The target is the C-terminal domain-containing capsular polysaccharide assembling protein CapF from the Microgenomates group: MKPALLNPTYIRRDKRGDFFEMLNGSNWENLSYGKMKKGAVIGNHYHKKTYVFFFILSGSATVVTLNVKTSAGDSFTLSDNEGIWFEPYVTHAVVFKKESMFLMGKSIAYDKDNPDTYEYMVVEGK

The starting binder is a nanobody: QVQLVESGGGLVQPGRSLRLSCAASGYTLGRFWNAWYRQAPGKQRELVASILDDDFIDYADSVKGRFTISRDNGKNTVYLQMNSLKPEDTAVYYCNVLAEAYWGQGTQVTVSS

Predicted complex (target, then binder):
Amino acid sequence: MKPALLNPTYIRRDKRGDFFEMLNGSNWENLSYGKMKKGAVIGNHYHKKTYVFFFILSGSATVVTLNVKTSAGDSFTLSDNEGIWFEPYVTHAVVFKKESMFLMGKSIAYDKDNPDTYEYMVVEGK
Amino acid sequence: QVQLVESGGGLVQPGRSLRLSCAASGYTLGRFWNAWYRQAPGKQRELVASILDDDFIDYADSVKGRFTISRDNGKNTVYLQMNSLKPEDTAVYYCNVLAEAYWGQGTQVTVSS
């Protein structure tokens, strides 16, 4: 099964500014955000149980995926306020095309003794 | 099934050039990360050059300025142009798609007098 692209579930624009609802009605137990330089590569792993939501808040990234069970591969470019959903067994790399801010949610809390993270590289970064 | 077929290797004198080709079937190369790796006897396989798109092309320091990776999406083929070859470039060169996922069988490049 290939990853699903995500758009904001609600957008409001007015003279005060912009408001984006990225998820509505979803569950997650881990929420992270970050800032990445152009050329950075993160990911290169998959999970056996954890679902991942990933959103570009500002910037741009190319996301490369491979389902390690089915061999189905895909590539997506995400820009401002665009996201992607990673199901279990989908290894993914995020390659930042410019300085970017991202938001990431996971369906399972991080457990350092059993992190549900399995390395499988699809893009080799420097 | 995905198949990667390298060609263009051989024996050349130092300072000469070779162009390696990797033709792919079963997979559209232009959508993915493609790379050339090399492995000399007794050494670890190393990344030589990689391409994802126009904005993400990278080279090992030892080949920068001498080697050029390129891709022809119409022929579903990735290339490695190797100029100013040195004896240190002697290795088996492997075409790769998606890092751990798909590998060619390799083509020998030998740079010797």

The target site combines strands bearing Thr62, Val64, Val95 and Ser71 through Ser75 with loops bearing Lys97 and Tyr120 through Lys126. Numbering is sequential along each chain. All structures and outcomes are computed, so statements about binding are predictions rather than measurements. Each candidate is made from and compared with the reference, the best design so far.

## Candidate 1: F56S

Binder Phe56, in CDR2, rests against target Gly39 and Val95. With serine, predicted affinity is far lower. No reliable pose emerges, probably because a small polar group cannot cover this nonpolar surface.

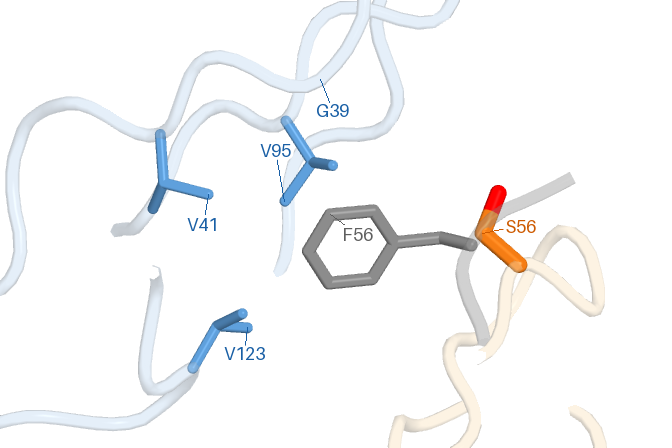
F56S overlaid on the earlier pose, with the old side chain gray, the new orange, and target Gly39, Val41, Val95 and Val123 blue. Each close-up shows one of several predicted models, with close polar atoms joined by dashes; the text follows the consensus of the predictions, so the two can differ.

## Candidate 2: F32Q/F56L

Binder Phe32, in CDR1, lies against target Gly73 and Asp74, while Phe56 covers Gly39 and Val95. The pair is predicted to destabilize the complex greatly. The binder's placement becomes uncertain, and the effects of losing each ring cannot be separated.

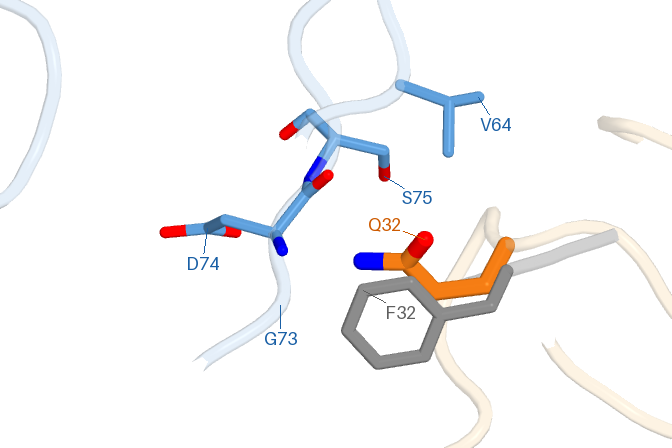
F32Q beside target Val64, Gly73, Asp74 and Ser75.

## Candidate 3: W33L

Binder Trp33, in CDR1, contacts target Val123 and Glu124. Leucine is expected to hurt badly. The model finds no dependable arrangement, suggesting that leucine cannot replace the broad indole surface.

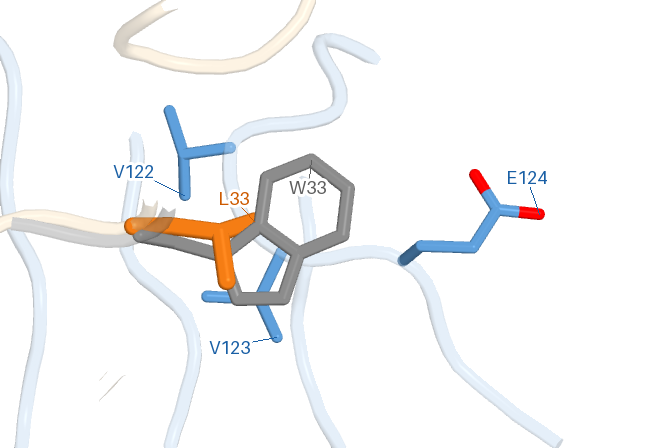
W33L beside target Val122, Val123 and Glu124.

## Candidate 4: F32I/L98G

Binder Phe32 meets target Gly73 and Asp74, and Leu98, in CDR3, meets target Val122. This candidate is much less likely to bind, by the model. Its pose is unresolved. Glycine removes a hydrophobic side chain and may loosen CDR3, but either edit could be responsible.

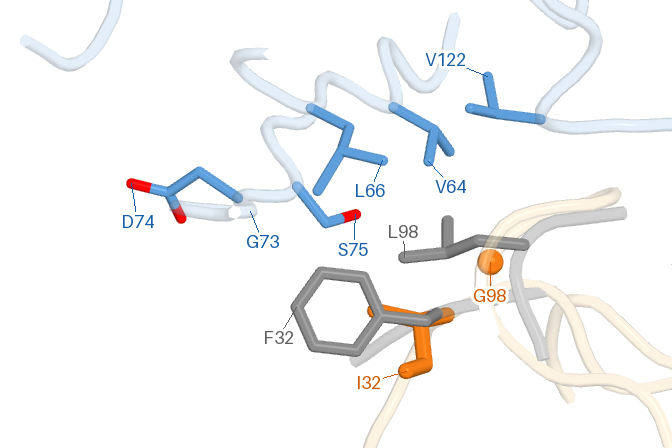
F32I/L98G overlaid on the earlier pose, near target Gly73, Asp74 and Val122.

## Candidate 5: A101P/Y102L

In the binder's CDR3, Ala101 grazes target Leu66 and Tyr120, and Tyr102 grazes Leu66 and Ser71. Predicted affinity is far lower. No clear pose remains. Such light contacts explain little, though proline might distort the loop.

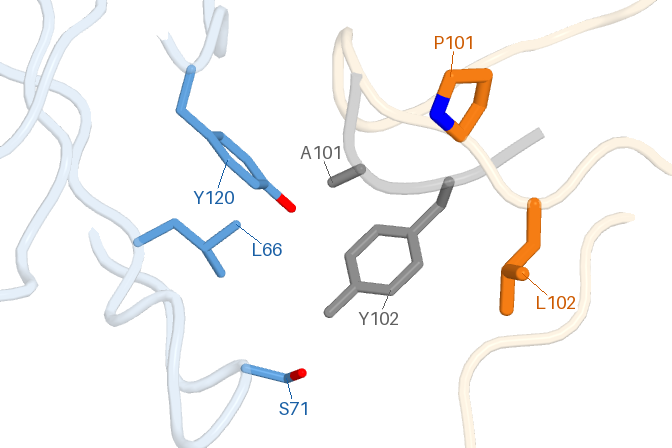
A101P/Y102L beside target Leu66, Ser71 and Tyr120.

## Candidate 6: R31H

Binder Arg31, in CDR1, lies against target Ser75 and hydrogen-bonds to it through its own backbone. Histidine is expected to hurt. Docking becomes uncertain; since histidine retains the backbone groups, arginine's reach or charge probably matters.

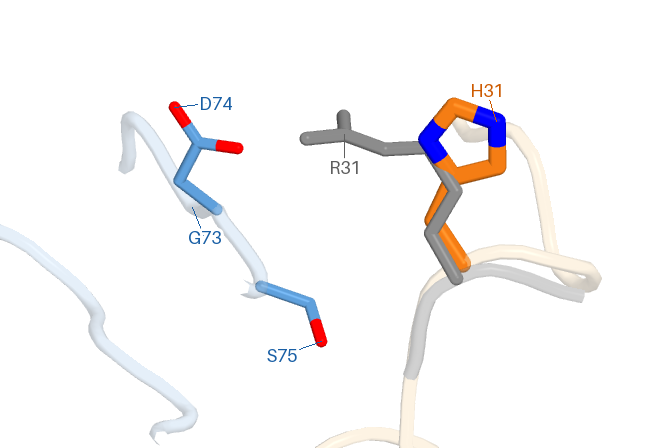
R31H beside target Gly73, Asp74 and Ser75.

## Candidate 7: D58Y

Binder Asp58, in CDR2, forms a salt bridge with target Lys126. Tyrosine is predicted to destabilize the complex severely. The model cannot place the binder reliably, perhaps because a bulky ring suits this polar spot poorly.

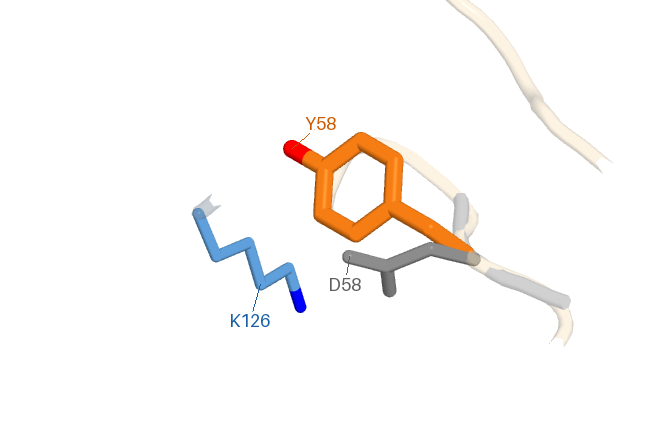
D58Y overlaid on the earlier pose, near target Lys126.

## Candidate 8: L52F

Binder Leu52, in CDR2, nestles against target Thr62, Val64 and Val95. With phenylalanine, predicted affinity falls sharply. No trustworthy pose results. Both residues are hydrophobic, so size or shape is the likely problem.

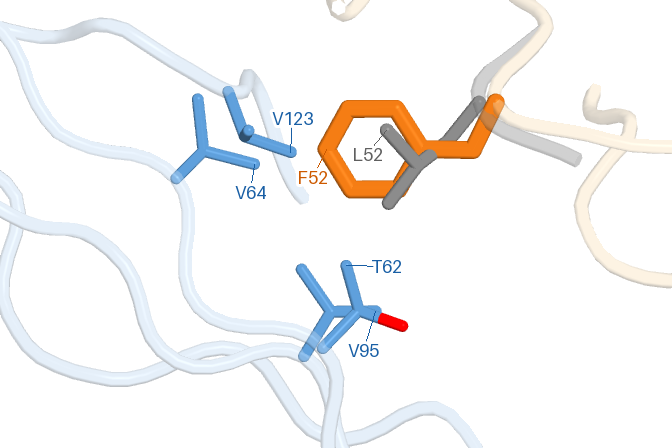
L52F overlaid on the earlier pose, near target Thr62, Val64 and Val95.

## Candidate 9: Y102F

Binder Tyr102 only brushes target Leu66 and Ser71. Without its hydroxyl, predicted affinity is higher, and this candidate becomes the reference. Phe102 keeps just a light touch on Ser71, so the contacts do not explain the gain.

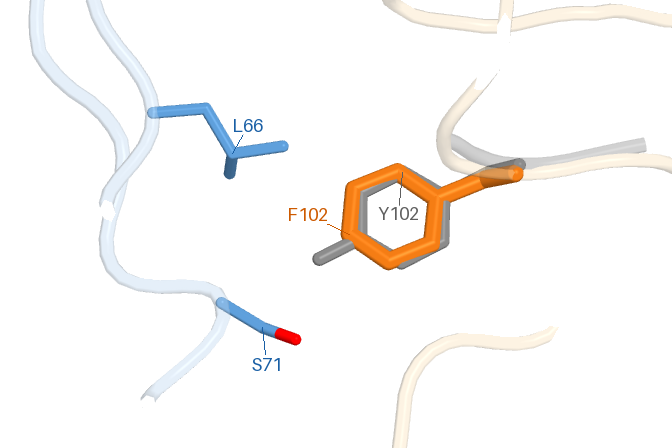
Y102F beside target Leu66 and Ser71.

## Candidate 10: F56A

In the new reference, binder Phe56 covers target Val41, Val95 and Val123. Alanine is expected to hurt greatly. As with serine, placement is unreliable, suggesting that these valines need a large nonpolar partner.

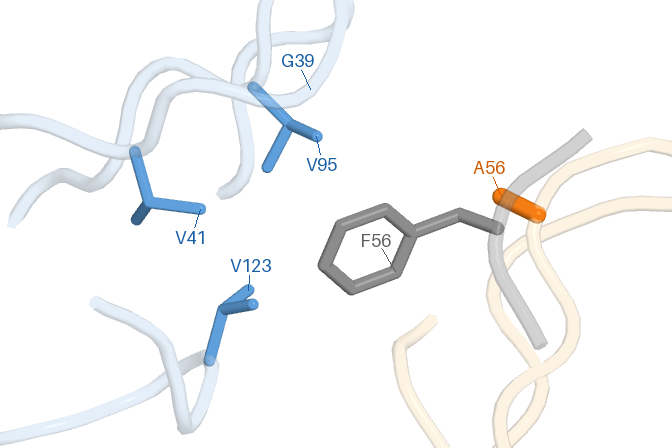
F56A beside target Gly39, Val41, Val95 and Val123.

## Candidate 11: L52G

Binder Leu52 still sits against target Thr62, Val64 and Val95. Glycine makes binding much less likely, by the model. No settled pose appears. Together with the phenylalanine result, this implies a patch fitted to a medium-sized side chain.

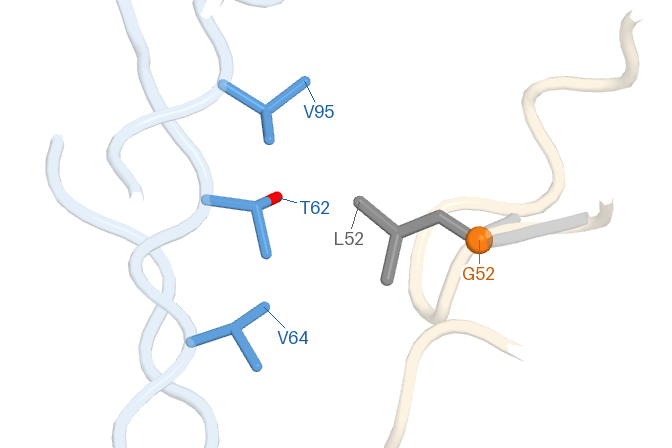
L52G overlaid on the earlier pose, near target Thr62, Val64 and Val95.

## Candidate 12: D58Q/E100D

Binder Asp58 pairs with target Lys126, while Glu100, in CDR3, contacts target Tyr120 and Met121 and hydrogen-bonds to the latter's backbone. The edits are predicted to stabilize the complex, and both enter the reference.

Gln58 trades the salt bridge for hydrogen bonds to the backbone of target Glu124 and Lys126. Asp100 keeps glutamate's contacts with a shorter side chain. The new bonds may contribute, but neither edit is tested alone.

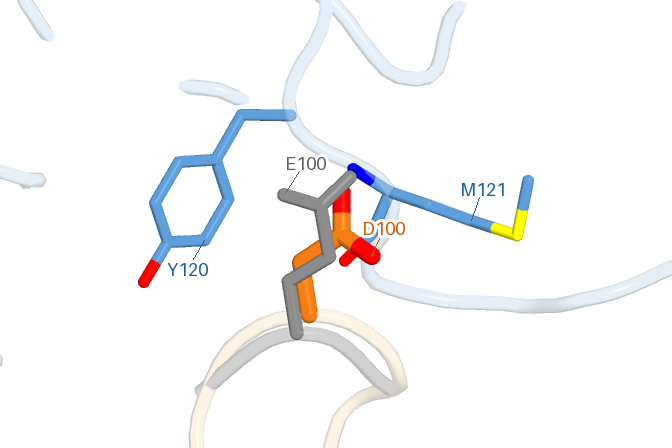
E100D beside target Tyr120 and Met121.

## Candidate 13: F32T

Binder Phe32 leans on target Gly73 and Asp74. With threonine, predicted affinity is higher, and the edit is carried forward.

Thr32 has no persistent target contact, but binder Arg31 gains a backbone-to-backbone hydrogen bond with target Ser75, while binder Phe56 loses contact with Gly39. Threonine may let CDR1 align better with the target strand. The ring is thus dispensable here, so the earlier losses with glutamine and isoleucine may reflect their accompanying edits.

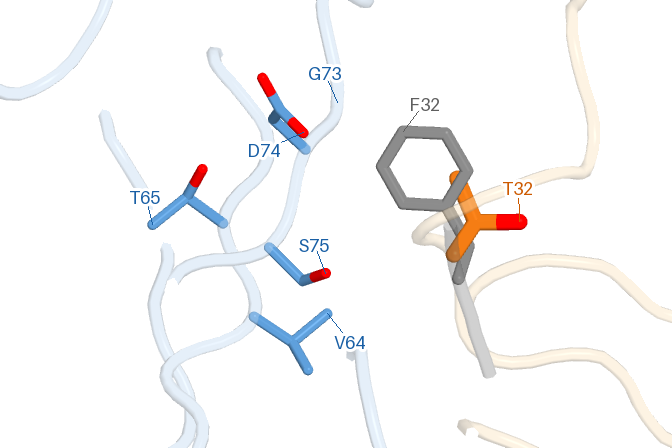
F32T beside target Val64, Thr65, Gly73, Asp74 and Ser75.

## Candidate 14: A101W

Binder Ala101 lightly touches target Leu66, Tyr120 and Met121. Tryptophan is predicted to destabilize the complex greatly. The pose becomes doubtful, plausibly because there is no room for an indole.

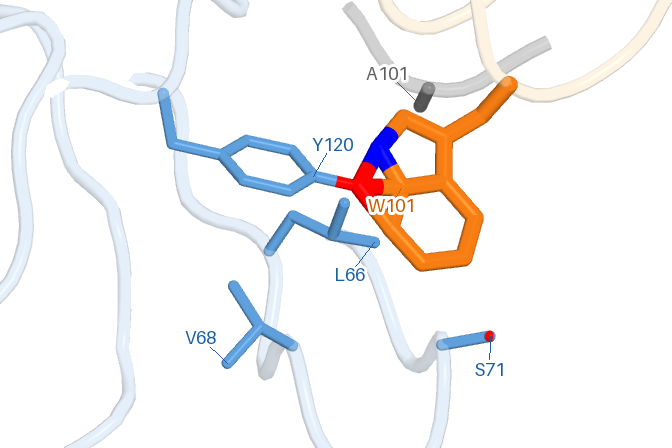
A101W beside target Leu66, Val68, Ser71 and Tyr120.

## Candidate 15: D55G

Binder Asp55, in CDR2, makes a salt bridge with target Lys97. Predicted affinity is far lower with glycine. No convincing arrangement remains, which could reflect lost charge pairing, added loop flexibility or both.

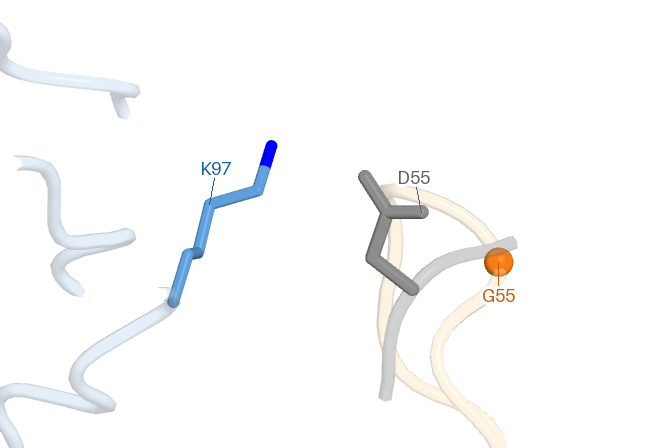
D55G overlaid on the earlier pose, near target Lys97.

## Candidate 16: D53T

Binder Asp53, in CDR2, makes only glancing contact with target Thr62 and Lys97. Threonine is expected to hurt severely. Placement is uncertain, and the old contacts hardly explain why. Aspartate may support the loop's shape or complement the nearby lysine.

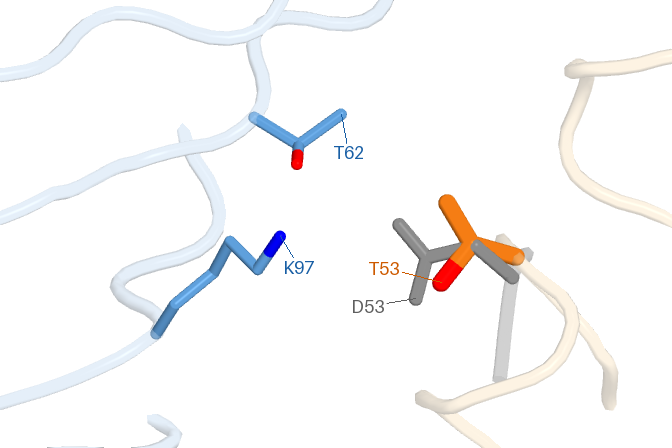
D53T overlaid on the earlier pose, near target Thr62 and Lys97.

## Candidate 17: W33Y/A101G

Binder Trp33 lies against target Val123 and Glu124, and Ala101 skims Leu66, Tyr120 and Met121. This candidate is less likely to bind, by the model.

Tyr33 contacts target Val122 through Glu124, while Gly101 grazes Tyr120 and Met121. New hydrogen bonds join binder Asp53 to target Thr62 and the Asp100 backbone to target Tyr120. However, binder Tyr27 loses its bonds to the backbone of target Ser71 and Gly73, and Arg31 loses its backbone pairing with Ser75. These CDR1 losses may outweigh the gains, though neither edit can be singled out.

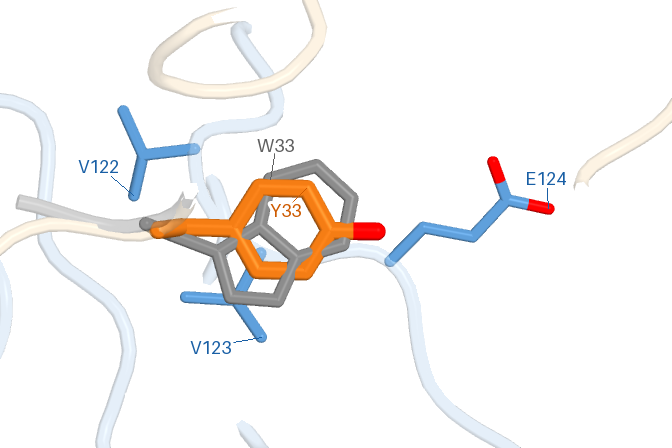
W33Y beside target Val122, Val123 and Glu124.

## Candidate 18: D53V

Binder Asp53 sits at the fringe of target Thr62 and Lys97. With valine, predicted affinity is much lower. The pose is again unresolved. Valine and threonine are both uncharged and beta-branched, so either lost charge or backbone strain could be the cause.

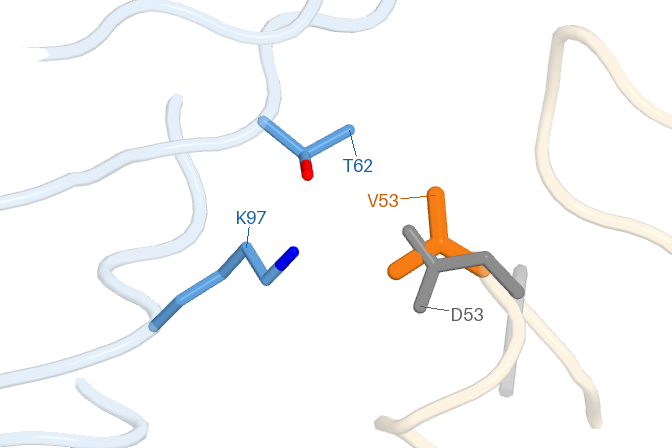
D53V beside target Thr62 and Lys97.

## The resulting design

The best design is candidate 13, which carries F32T/D58Q/E100D/Y102F: QVQLVESGGGLVQPGRSLRLSCAASGYTLGRTWNAWYRQAPGKQRELVASILDDDFIQYADSVKGRFTISRDNGKNTVYLQMNSLKPEDTAVYYCNVLADAFWGQGTQVTVSS

Its predicted affinity is far higher than the starting binder's, and its interface is modelled with confidence.

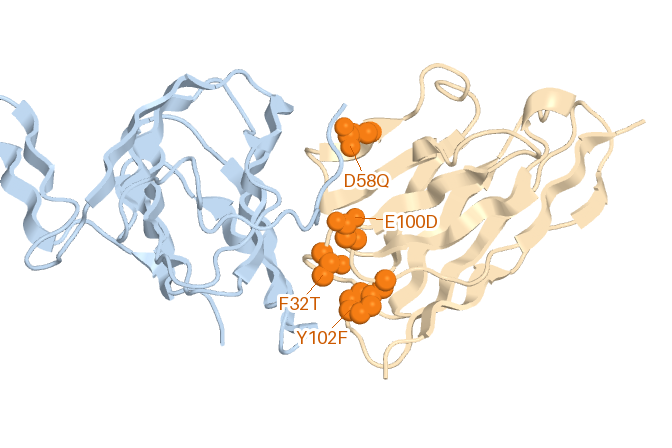
The final complex, with the target pale blue, the binder pale orange and the side chains that differ from the start as orange spheres.

The predictions favor a fitted hydrophobic center. Medium-sized Leu52 meets target Thr62, Val64 and Val95, aromatic Phe56 covers target Val41 and Val95, and broad Trp33 lies over target Val123 and Glu124. Binder Leu98 and Ala99 extend this surface along the target's Met121 and Val122 stretch, and framework Tyr37 and Leu47 meet target Glu124.

Around that center, they favor hydrogen bonds to the target backbone: Tyr27 to Ser71 and Gly73, Arg31 to Ser75, Gln58 to Glu124 and Lys126, and Asp100 to Met121. Complementary charges pair binder Arg31 with target Asp74 and binder Asp55 with target Lys97. Where direct contact is sparse, the preferred binder residues are threonine at 32, aspartate at 53, alanine at 101 and phenylalanine at 102.

By the model, the changes to avoid are a small side chain at 56, leucine at 33, histidine at 31, enlarging or removing the side chain at 52, bulky rings at 58 or 101, and loss of the aspartates at 53 and 55.